This site poses a problem of mixed chemistry. The target presents a long helical surface on which greasy leucine and isoleucine side chains run alongside a dense scatter of positively charged lysines. A binder has to cover the greasy stripe, which favors hydrophobic side chains, and also answer the positive charge around it, which favors acidic ones. Where the stripe meets the solvent, it is less obvious what a binder should offer.

The target is Holin, from Paniceae, and the binder is a small protein built mainly from two helices. Every structure and binding effect described here is computed, not measured.

Target sequence: MEQKGHGDEDKEDIYQRLSRKVDMISDGIDEQSRLLKQLKAQIIENKKNAGVIDLTPWVVSISGSFLLFALYNYVQH

Starting binder sequence: SDSSSEADKLEALADSIGKTLEKLATDVAKFARKLKKIEKKPDDDDDEVKKEAEELEEEIDEDEDKFGETREKREKLIDALN

Predicted starting complex, target first:
């Protein structure tokens, strides 16, 4: 038979209360992280579509590395 | 004046929110470990358990506030993108 005094909190009650708070934060972090990934993708798309943001250095760097990697592999084989 | 500079600021804000969320996730793992230590303590250490629980709750409450701040920053980011 469980003994619980009025207004008293035993070890298991403390554990359950704090565990619930931690779970709520954890669930909230997961949801915000998911939404943040969507927002980051939107920011990148907006930078790409604005035309004012010069994507050429990014494209040249990625394409150049890819081309050099592909050429290197082709020559080696 | 410079729309490229504004986009860089928005990206930095998003990165700041992400870093804070990553730190909060690390803290959640720490809280889980501390809760497990409290659960394992013998019942005859009631004063020590209460002290550890108060300190842990204070840390949790501080991180709840930080989480609320990340939510506000996310709202600002949404507003700036619209």
């Amino acid at each position: 038979m469980e003994q619980k005094g009025h207004g008293d909190e035993d070890k298991e009650d403390i554990y359950q209360r704090l565990s619930r708070k931690v779970d709520m934060i954890s669930d909230g972090i997961d949801e915000q992280s998911r939404l943040l990934k969507q927002l980051k993708a939107q920011i990148i798309e907006n930078k790409k579509n604005a035309g004012v943001i010069d994507l050429t250095p990014w494209v040249v760097s990625i394409s150049g590395s890819f081309l050099l990697f592909a050429l290197y592999n082709y020559v080696q084989h | 004046s410079d729309s490229s500079s504004e986009a860089d600021k928005l990206e930095a804000l998003a990165d700041s929110i992400g870093k804070t969320l990553e730190k909060l996730a690390t803290d959640v793992a720490k809280f889980a470990r501390k809760l497990k230590k409290i659960e394992k303590k013998p019942d005859d250490d009631d004063d020590e358990v209460k002290k550890e629980a108060e300190e842990l709750e204070e840390e949790i409450d501080e991180d709840e506030d930080k989480f609320g701040e990340t939510r506000e920053k996310r709202e600002k980011l949404i507003d700036a993108l619209n």

In the starting model, the binder's first helix lays Ile17, Leu21, Leu24, Val28, Phe31 and Leu35 along the target's greasy stripe, from target Leu36 down to Tyr15. The second helix adds Leu56, Ile60, Phe67, Leu77, Ile78 and Leu81. Around them, binder acids pair with target lysines: Asp8 and Glu11 with Lys47, Asp15 with Lys40, Asp61 with Lys21, and Asp43 with Lys11. Glu57 reaches both Arg17 and Lys21. This is the first working design.

## p.Glu11Asp

The first mutant shortens an acid on the first helix, and predicted affinity is essentially unchanged. The working design stays as it was. Glu11 forms a salt bridge with target Lys47, and Asp11 keeps it while also resting against that lysine. Elsewhere, the salt bridges from binder Asp8 to Lys47 and Asp15 to Lys40 disappear from the model. Aspartate carries the same negative charge as glutamate, which probably explains why the swap is tolerated.

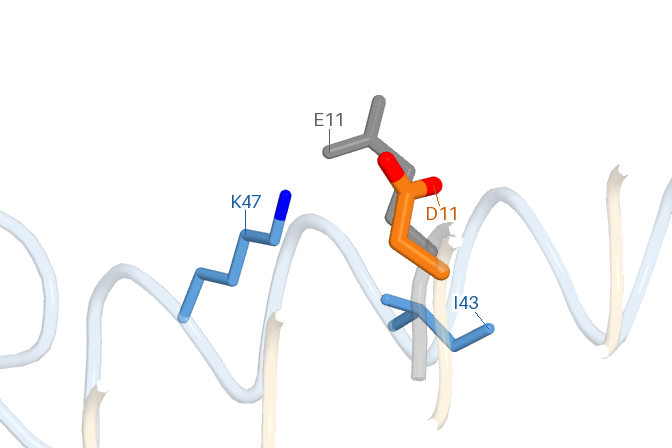
Close-up of p.Glu11Asp with target residues Ile43 and Lys47; the old side chain is gray, the new one orange and the target's residues blue. In every panel, a dashed line is a polar contact in that particular model; only those that persist from model to model count as bonds in the text.

## p.Ile78Ser

This substitution on the second helix replaces a bulky greasy side chain with a small polar one, and its predicted effect is positive and large. The mutant becomes the working design. Ile78 lies against target Leu39, and Ser78 still touches the same leucine. Binder Arg71 also gains a contact with target Gln32. Serine's polarity may suit a position that is only partly covered, but the contacts alone do not account for so large a gain.

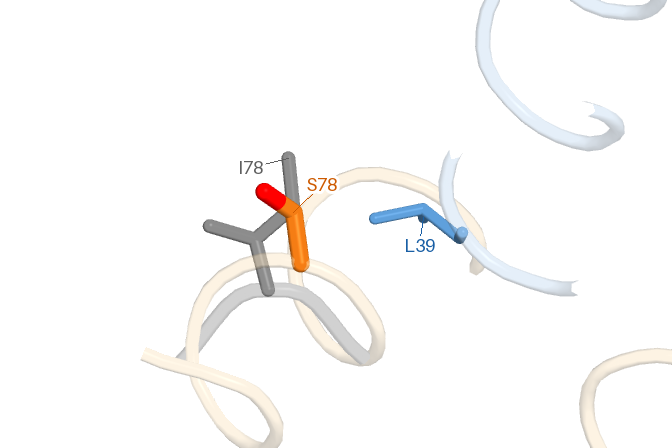
Close-up of p.Ile78Ser with target residue Leu39, the old binder laid onto the new pose.

## p.Leu81Val

Near the end of the second helix, a leucine gives way to the smaller valine, and computed binding neither rises nor falls appreciably. The working design, with Ser78, is retained. Leu81 touches target Leu39 and Ile43; Val81 keeps both and adds Gln42. Around it, binder Arg74 trades its contact with Leu39 for one with Gln32, and binder Leu21 loses its contact with Ile29. Valine is still hydrophobic, so it can plausibly serve the same greasy patch.

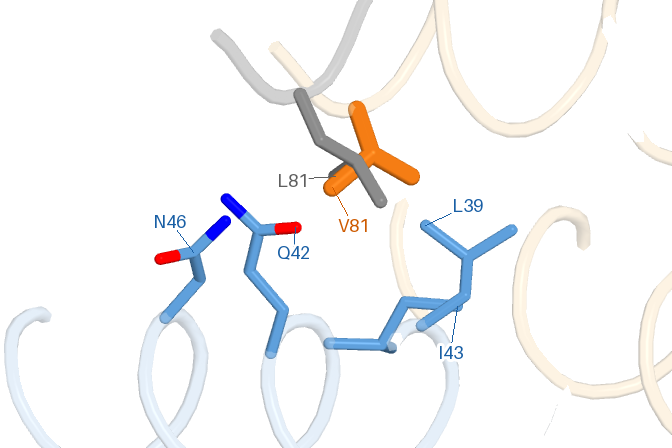
Close-up of p.Leu81Val with target residues Leu39, Gln42, Ile43 and Asn46.

## p.Glu64Asp

Here a second-helix acid is shortened, and the predicted effect is neutral. The working design does not change. Glu64 lies against target Ile25, and Asp64 does the same. Since Ile25 offers no charge to pair with, the exact reach of the acid probably matters little.

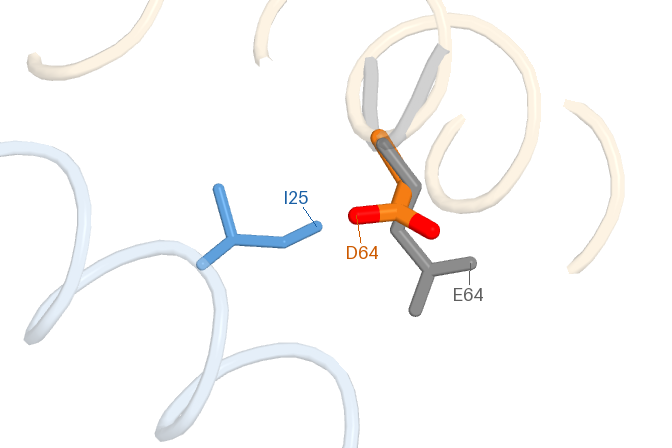
Close-up of p.Glu64Asp with target residue Ile25, the old binder laid onto the new pose.

## p.Asn82Leu

The binder's last residue changes from polar to greasy, and computed binding goes down. The mutant is set aside. Asn82 sits in the loose tail, where it makes only a slight contact with target Gln42. Leu82 makes no lasting contact with the target at all. A likely reason for the loss is that a greasy side chain gains little where it has no greasy partner to cover.

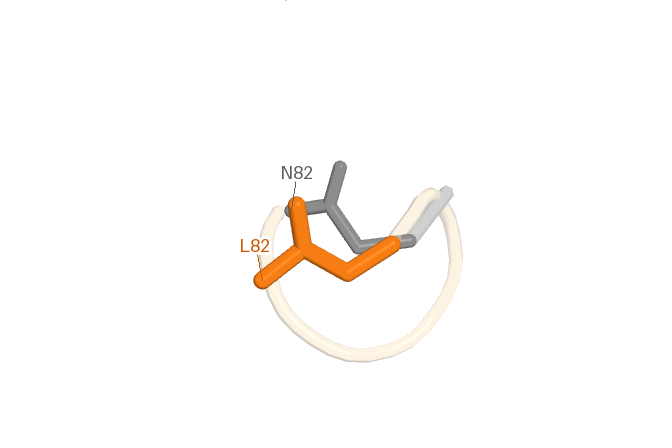
Close-up of p.Asn82Leu, the old binder laid onto the new pose, with no target residue close enough to be drawn.

## p.Glu11Leu

The substitution returns to position 11, this time removing the charge altogether, and predicted affinity stays about level. The working design keeps Glu11. The salt bridge to target Lys47 is lost, and Leu11 touches target Ile43 instead. Binder Arg74, on the other helix, also picks up a contact with Gln32. The new greasy contact may offset the lost charge pairing: this spot lies between a lysine and an isoleucine, so either kind of side chain has something to meet.

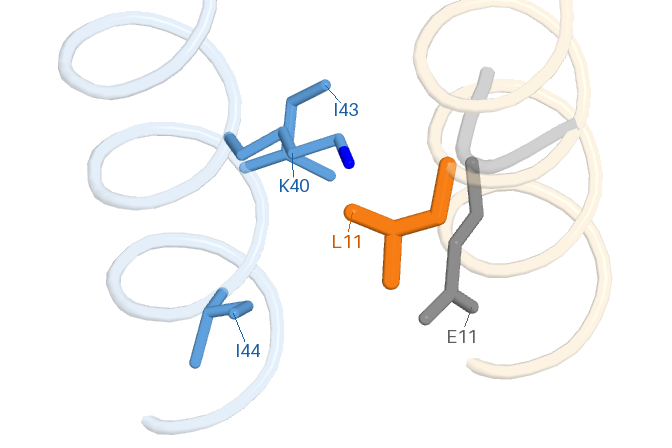
Close-up of p.Glu11Leu with target residues Lys40, Ile43 and Ile44, the old binder laid onto the new pose.

## p.Leu21Arg

In the middle of the first helix, a leucine becomes a long, positively charged arginine, and predicted affinity is much lower. The working design keeps Leu21, which covers target Ile29 and Gln32. Arg21 still touches Ile29 and gains both a contact and a hydrogen bond with target Ser33, but its contact with Gln32 goes. The second helix is disturbed as well: Phe67 loses Ile29, Arg71 loses Gln32, and Arg74 loses its hydrogen bond to Gln32, while Glu64 gains a contact with Lys21. The likely cause is the placing of a charge in the greasy core, a cost that one new hydrogen bond does not repay.

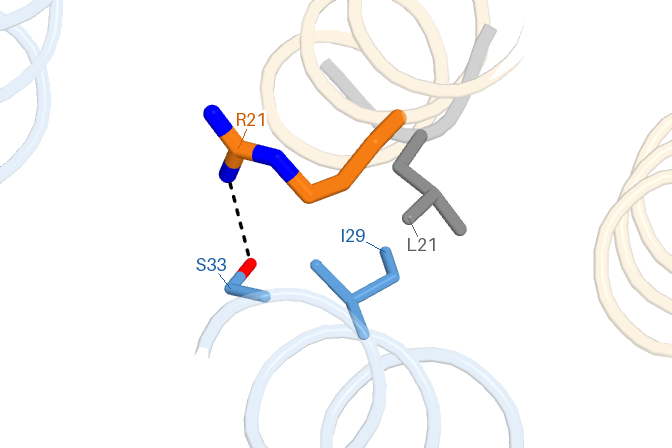
Close-up of p.Leu21Arg with target residues Ile29 and Ser33, the old binder laid onto the new pose.

## p.Leu81Glu

Position 81 now receives an acid, and computed binding holds steady. The working design retains Leu81. Glu81 still touches target Leu39 and Ile43, and it adds a hydrogen bond to target Asn46. As with Val81, binder Arg74 shifts from Leu39 to Gln32. The new polar contact may compensate for the lost greasiness, which suggests that this position sits at the edge of the stripe and not in its core.

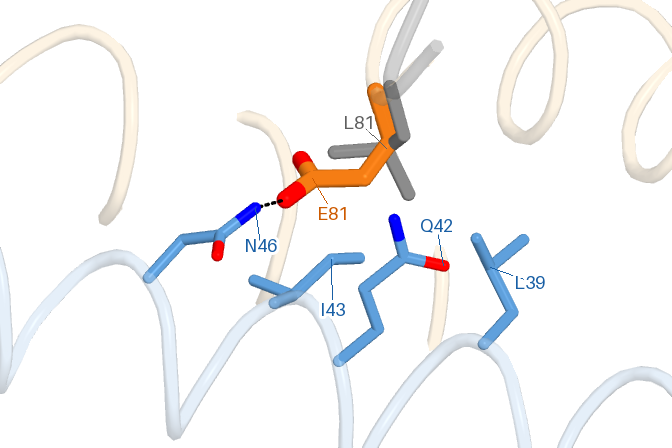
Close-up of p.Leu81Glu with target residues Leu39, Gln42, Ile43 and Asn46.

## p.Lys41Leu

In the loop between the helices, a positively charged lysine becomes a neutral leucine, and the predicted effect is positive. The mutant becomes the working design, which now carries Ser78 and Leu41. Before and after, the binder's contact here is a hydrogen bond from the backbone of residue 41 to target Lys11, so the side chain is not what makes it. The listed contact does not explain the gain. One plausible reason is charge: a binder lysine close to a target lysine is expected to be repelled, and leucine removes that.

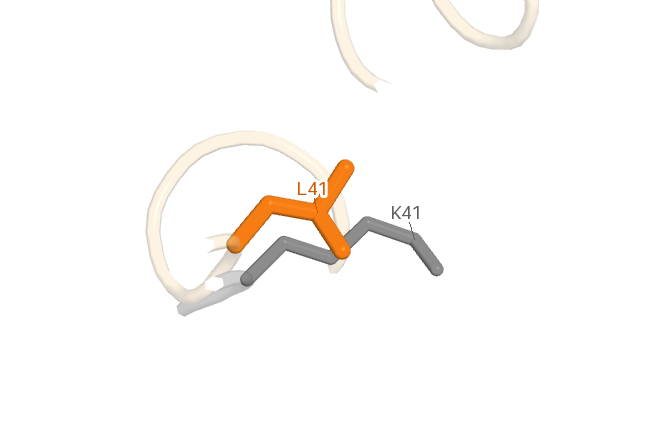
Close-up of p.Lys41Leu, the old binder laid onto the new pose, with no target residue close enough to be drawn.

## p.Ala25Gly

On the first helix, alanine loses its only side-chain carbon, and predicted affinity is much the same. The working design stands. Ala25 makes just a slight contact with target Ile29, and so does Gly25. With so little side chain involved at the outset, there is little for the interface to lose.

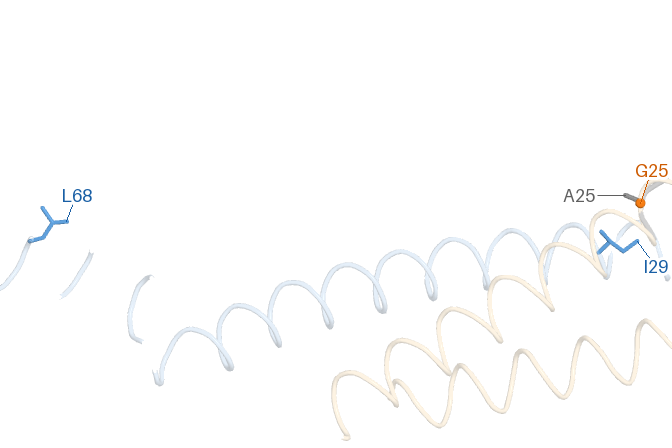
Close-up of p.Ala25Gly with target residues Ile29 and Leu68.

## p.Glu54Asp

This mutant shortens another acid on the second helix, and computed binding does not move noticeably. Glu54 remains in the working design. Neither Glu54 nor Asp54 has a lasting contact with the target, and the charge is the same, so a flat result is unsurprising.

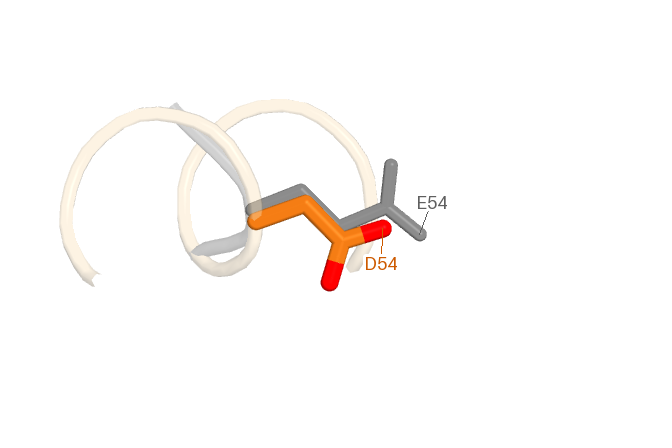
Close-up of p.Glu54Asp, with no target residue close enough to be drawn.

## p.Glu11Asp, in the newer background

The same substitution is tested again, now alongside Ser78 and Leu41, and the predicted effect is again neutral. The working design keeps Glu11. The salt bridge to target Lys47 is present with either acid, and this time no other contact changes. The conserved negative charge remains the simplest explanation.

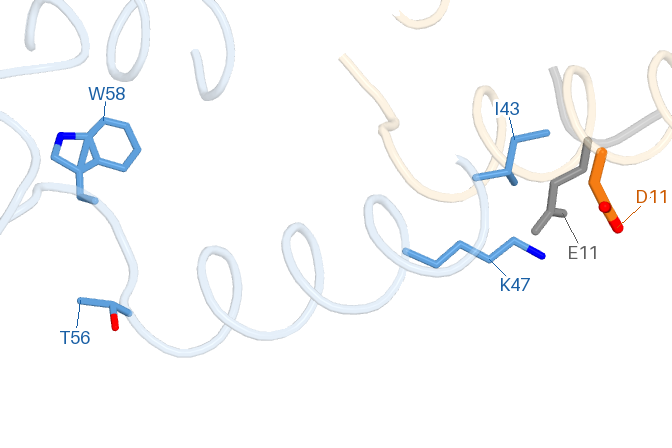
Close-up of p.Glu11Asp in the newer background with target residues Ile43, Lys47, Thr56 and Trp58.

## p.Glu39Met

At the end of the first helix, an acid becomes a greasy methionine, and predicted affinity is no different to speak of. The working design is kept. Glu39 touches target Tyr15, and its backbone hydrogen-bonds to target Lys11. Met39 preserves both and adds a side-chain contact with Lys11, while binder Ala53 gains one with target Ile14. Because the hydrogen bond belongs to the backbone, it can survive the loss of the acid, which may be why the change is tolerated.

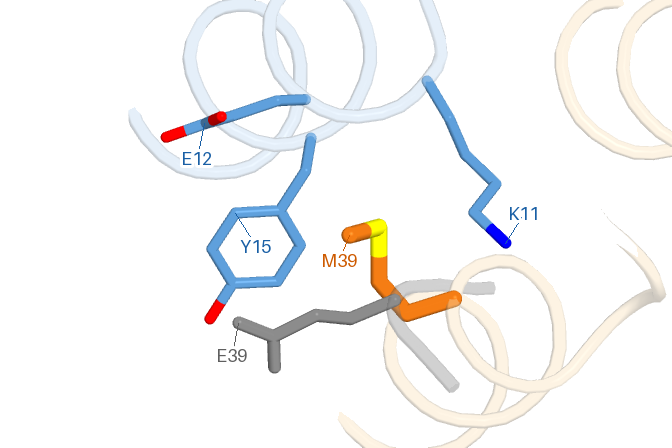
Close-up of p.Glu39Met with target residues Lys11, Glu12 and Tyr15.

## p.Val49Ile

Near the start of the second helix, valine grows by one carbon, and computed binding is flat. Val49 stays in the working design. Both side chains lie against target Lys11. They are alike in character, and the extra carbon brings no new contact.

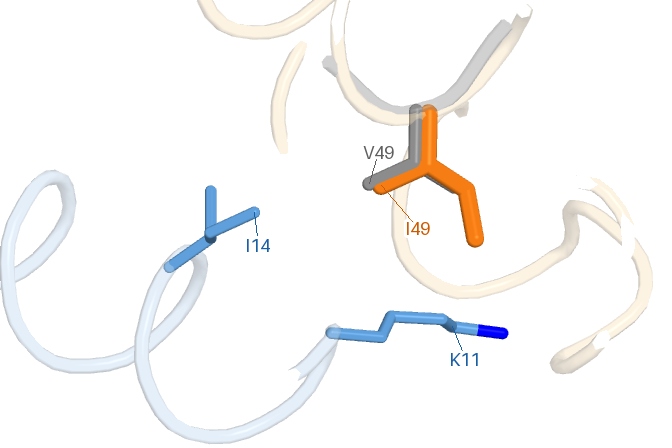
Close-up of p.Val49Ile with target residues Lys11 and Ile14.

## p.Asp79Ala

Late in the second helix, this mutant removes a negative charge, and the predicted effect is negligible. The working design goes on with Asp79. Neither Asp79 nor Ala79 keeps a contact with the target, so the charge appears to do no direct work at the interface.

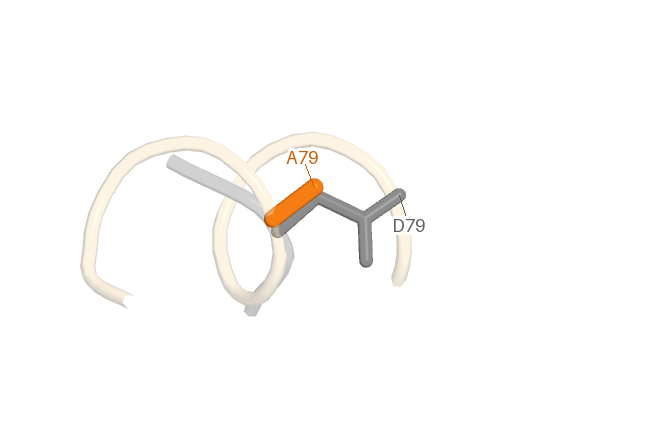
Close-up of p.Asp79Ala, with no target residue close enough to be drawn.

## p.Arg71Glu

Here the charge on a second-helix side chain is reversed, yet predicted affinity is about equal. Arg71 remains in the working design. Both Arg71 and Glu71 touch target Gln32, and with Glu71 binder Arg74 touches it too. Glutamine is polar but uncharged, so it can plausibly accept a neighbor of either sign.

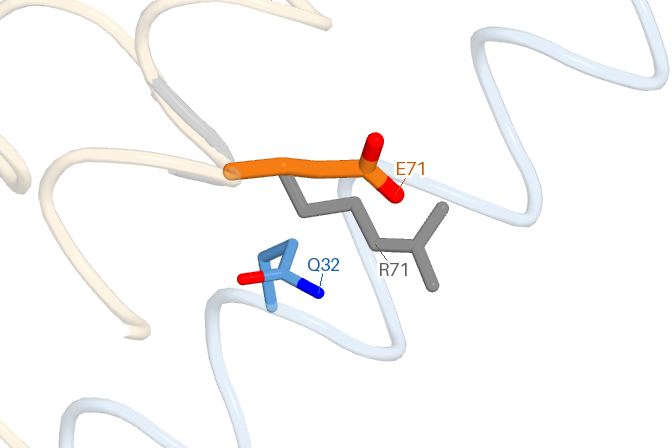
Close-up of p.Arg71Glu with target residue Gln32.

## p.Ile38Leu

Close to the end of the first helix, one greasy side chain replaces another of equal size, and computed binding is unaltered within what the prediction can resolve. The working design keeps Ile38. That residue only grazes target Lys11; Leu38 does likewise and also brushes target Ile14. Contacts this light give the swap little to act on.

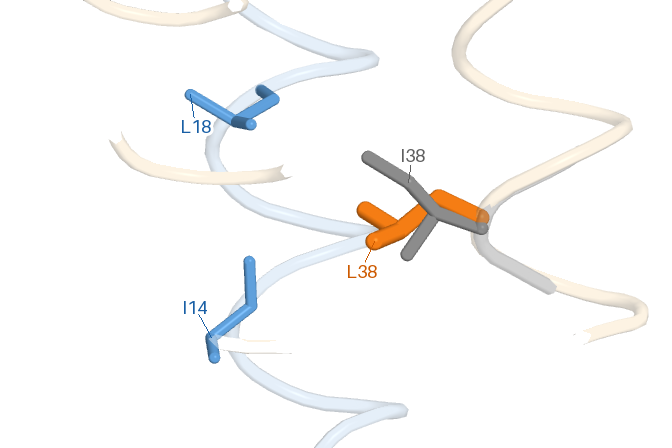
Close-up of p.Ile38Leu with target residues Ile14 and Leu18, the old binder laid onto the new pose.

## The design that emerges

The overall best is the starting binder with p.Ile78Ser + p.Lys41Leu, and its predicted affinity is far higher than that of the start.

Final binder sequence: SDSSSEADKLEALADSIGKTLEKLATDVAKFARKLKKIEKLPDDDDDEVKKEAEELEEEIDEDEDKFGETREKREKLSDALN

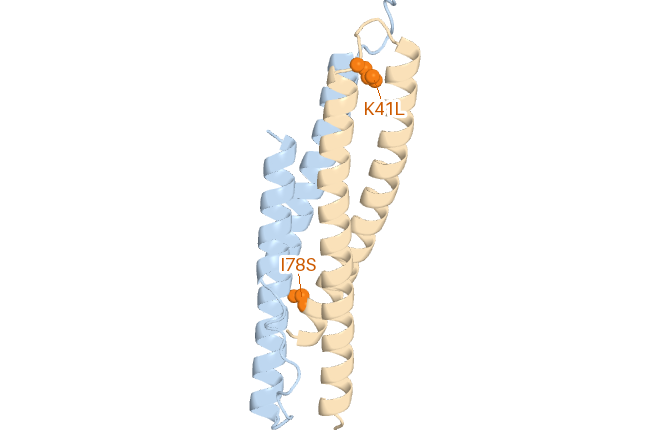
The whole final complex, target pale blue and binder pale orange, with the side chains that differ from the start as orange spheres.

## What this target wants from a binder

The predictions favor a greasy core along the target's stripe. In the final model, binder Ile17, Leu21, Leu24, Val28, Phe31 and Leu35 on the first helix, with Leu56, Ile60, Phe67 and Leu77 on the second, supply it. Only Leu21 is tested among these, and a charge there is predicted to be costly. Hydrophobic side chains are the sensible default for the rest.

Around that core, acids suit the target's lysines and arginine: Asp43 meets Lys11, Glu57 meets Arg17 and Lys21, and Asp61 meets Lys21. These pairings are seen in the model but not tested by substitution. Position 11, facing Lys47 and Ile43, is more forgiving: glutamate, aspartate and leucine are predicted to do about equally well.

The rim follows looser rules. Position 81 accepts leucine, valine or glutamate, and position 71 accepts either charge beside Gln32. At position 78, near Leu39, small and polar serine is strongly favored over isoleucine, although the contacts do not fully show why. In the loop, leucine at position 41 is favored over lysine, perhaps because it avoids crowding positive charge near Lys11.

What the predictions advise against is a charge in the middle of the greasy stripe, a greasy residue at the tail where nothing greasy meets it and, more tentatively, a positive charge beside the target's lysines.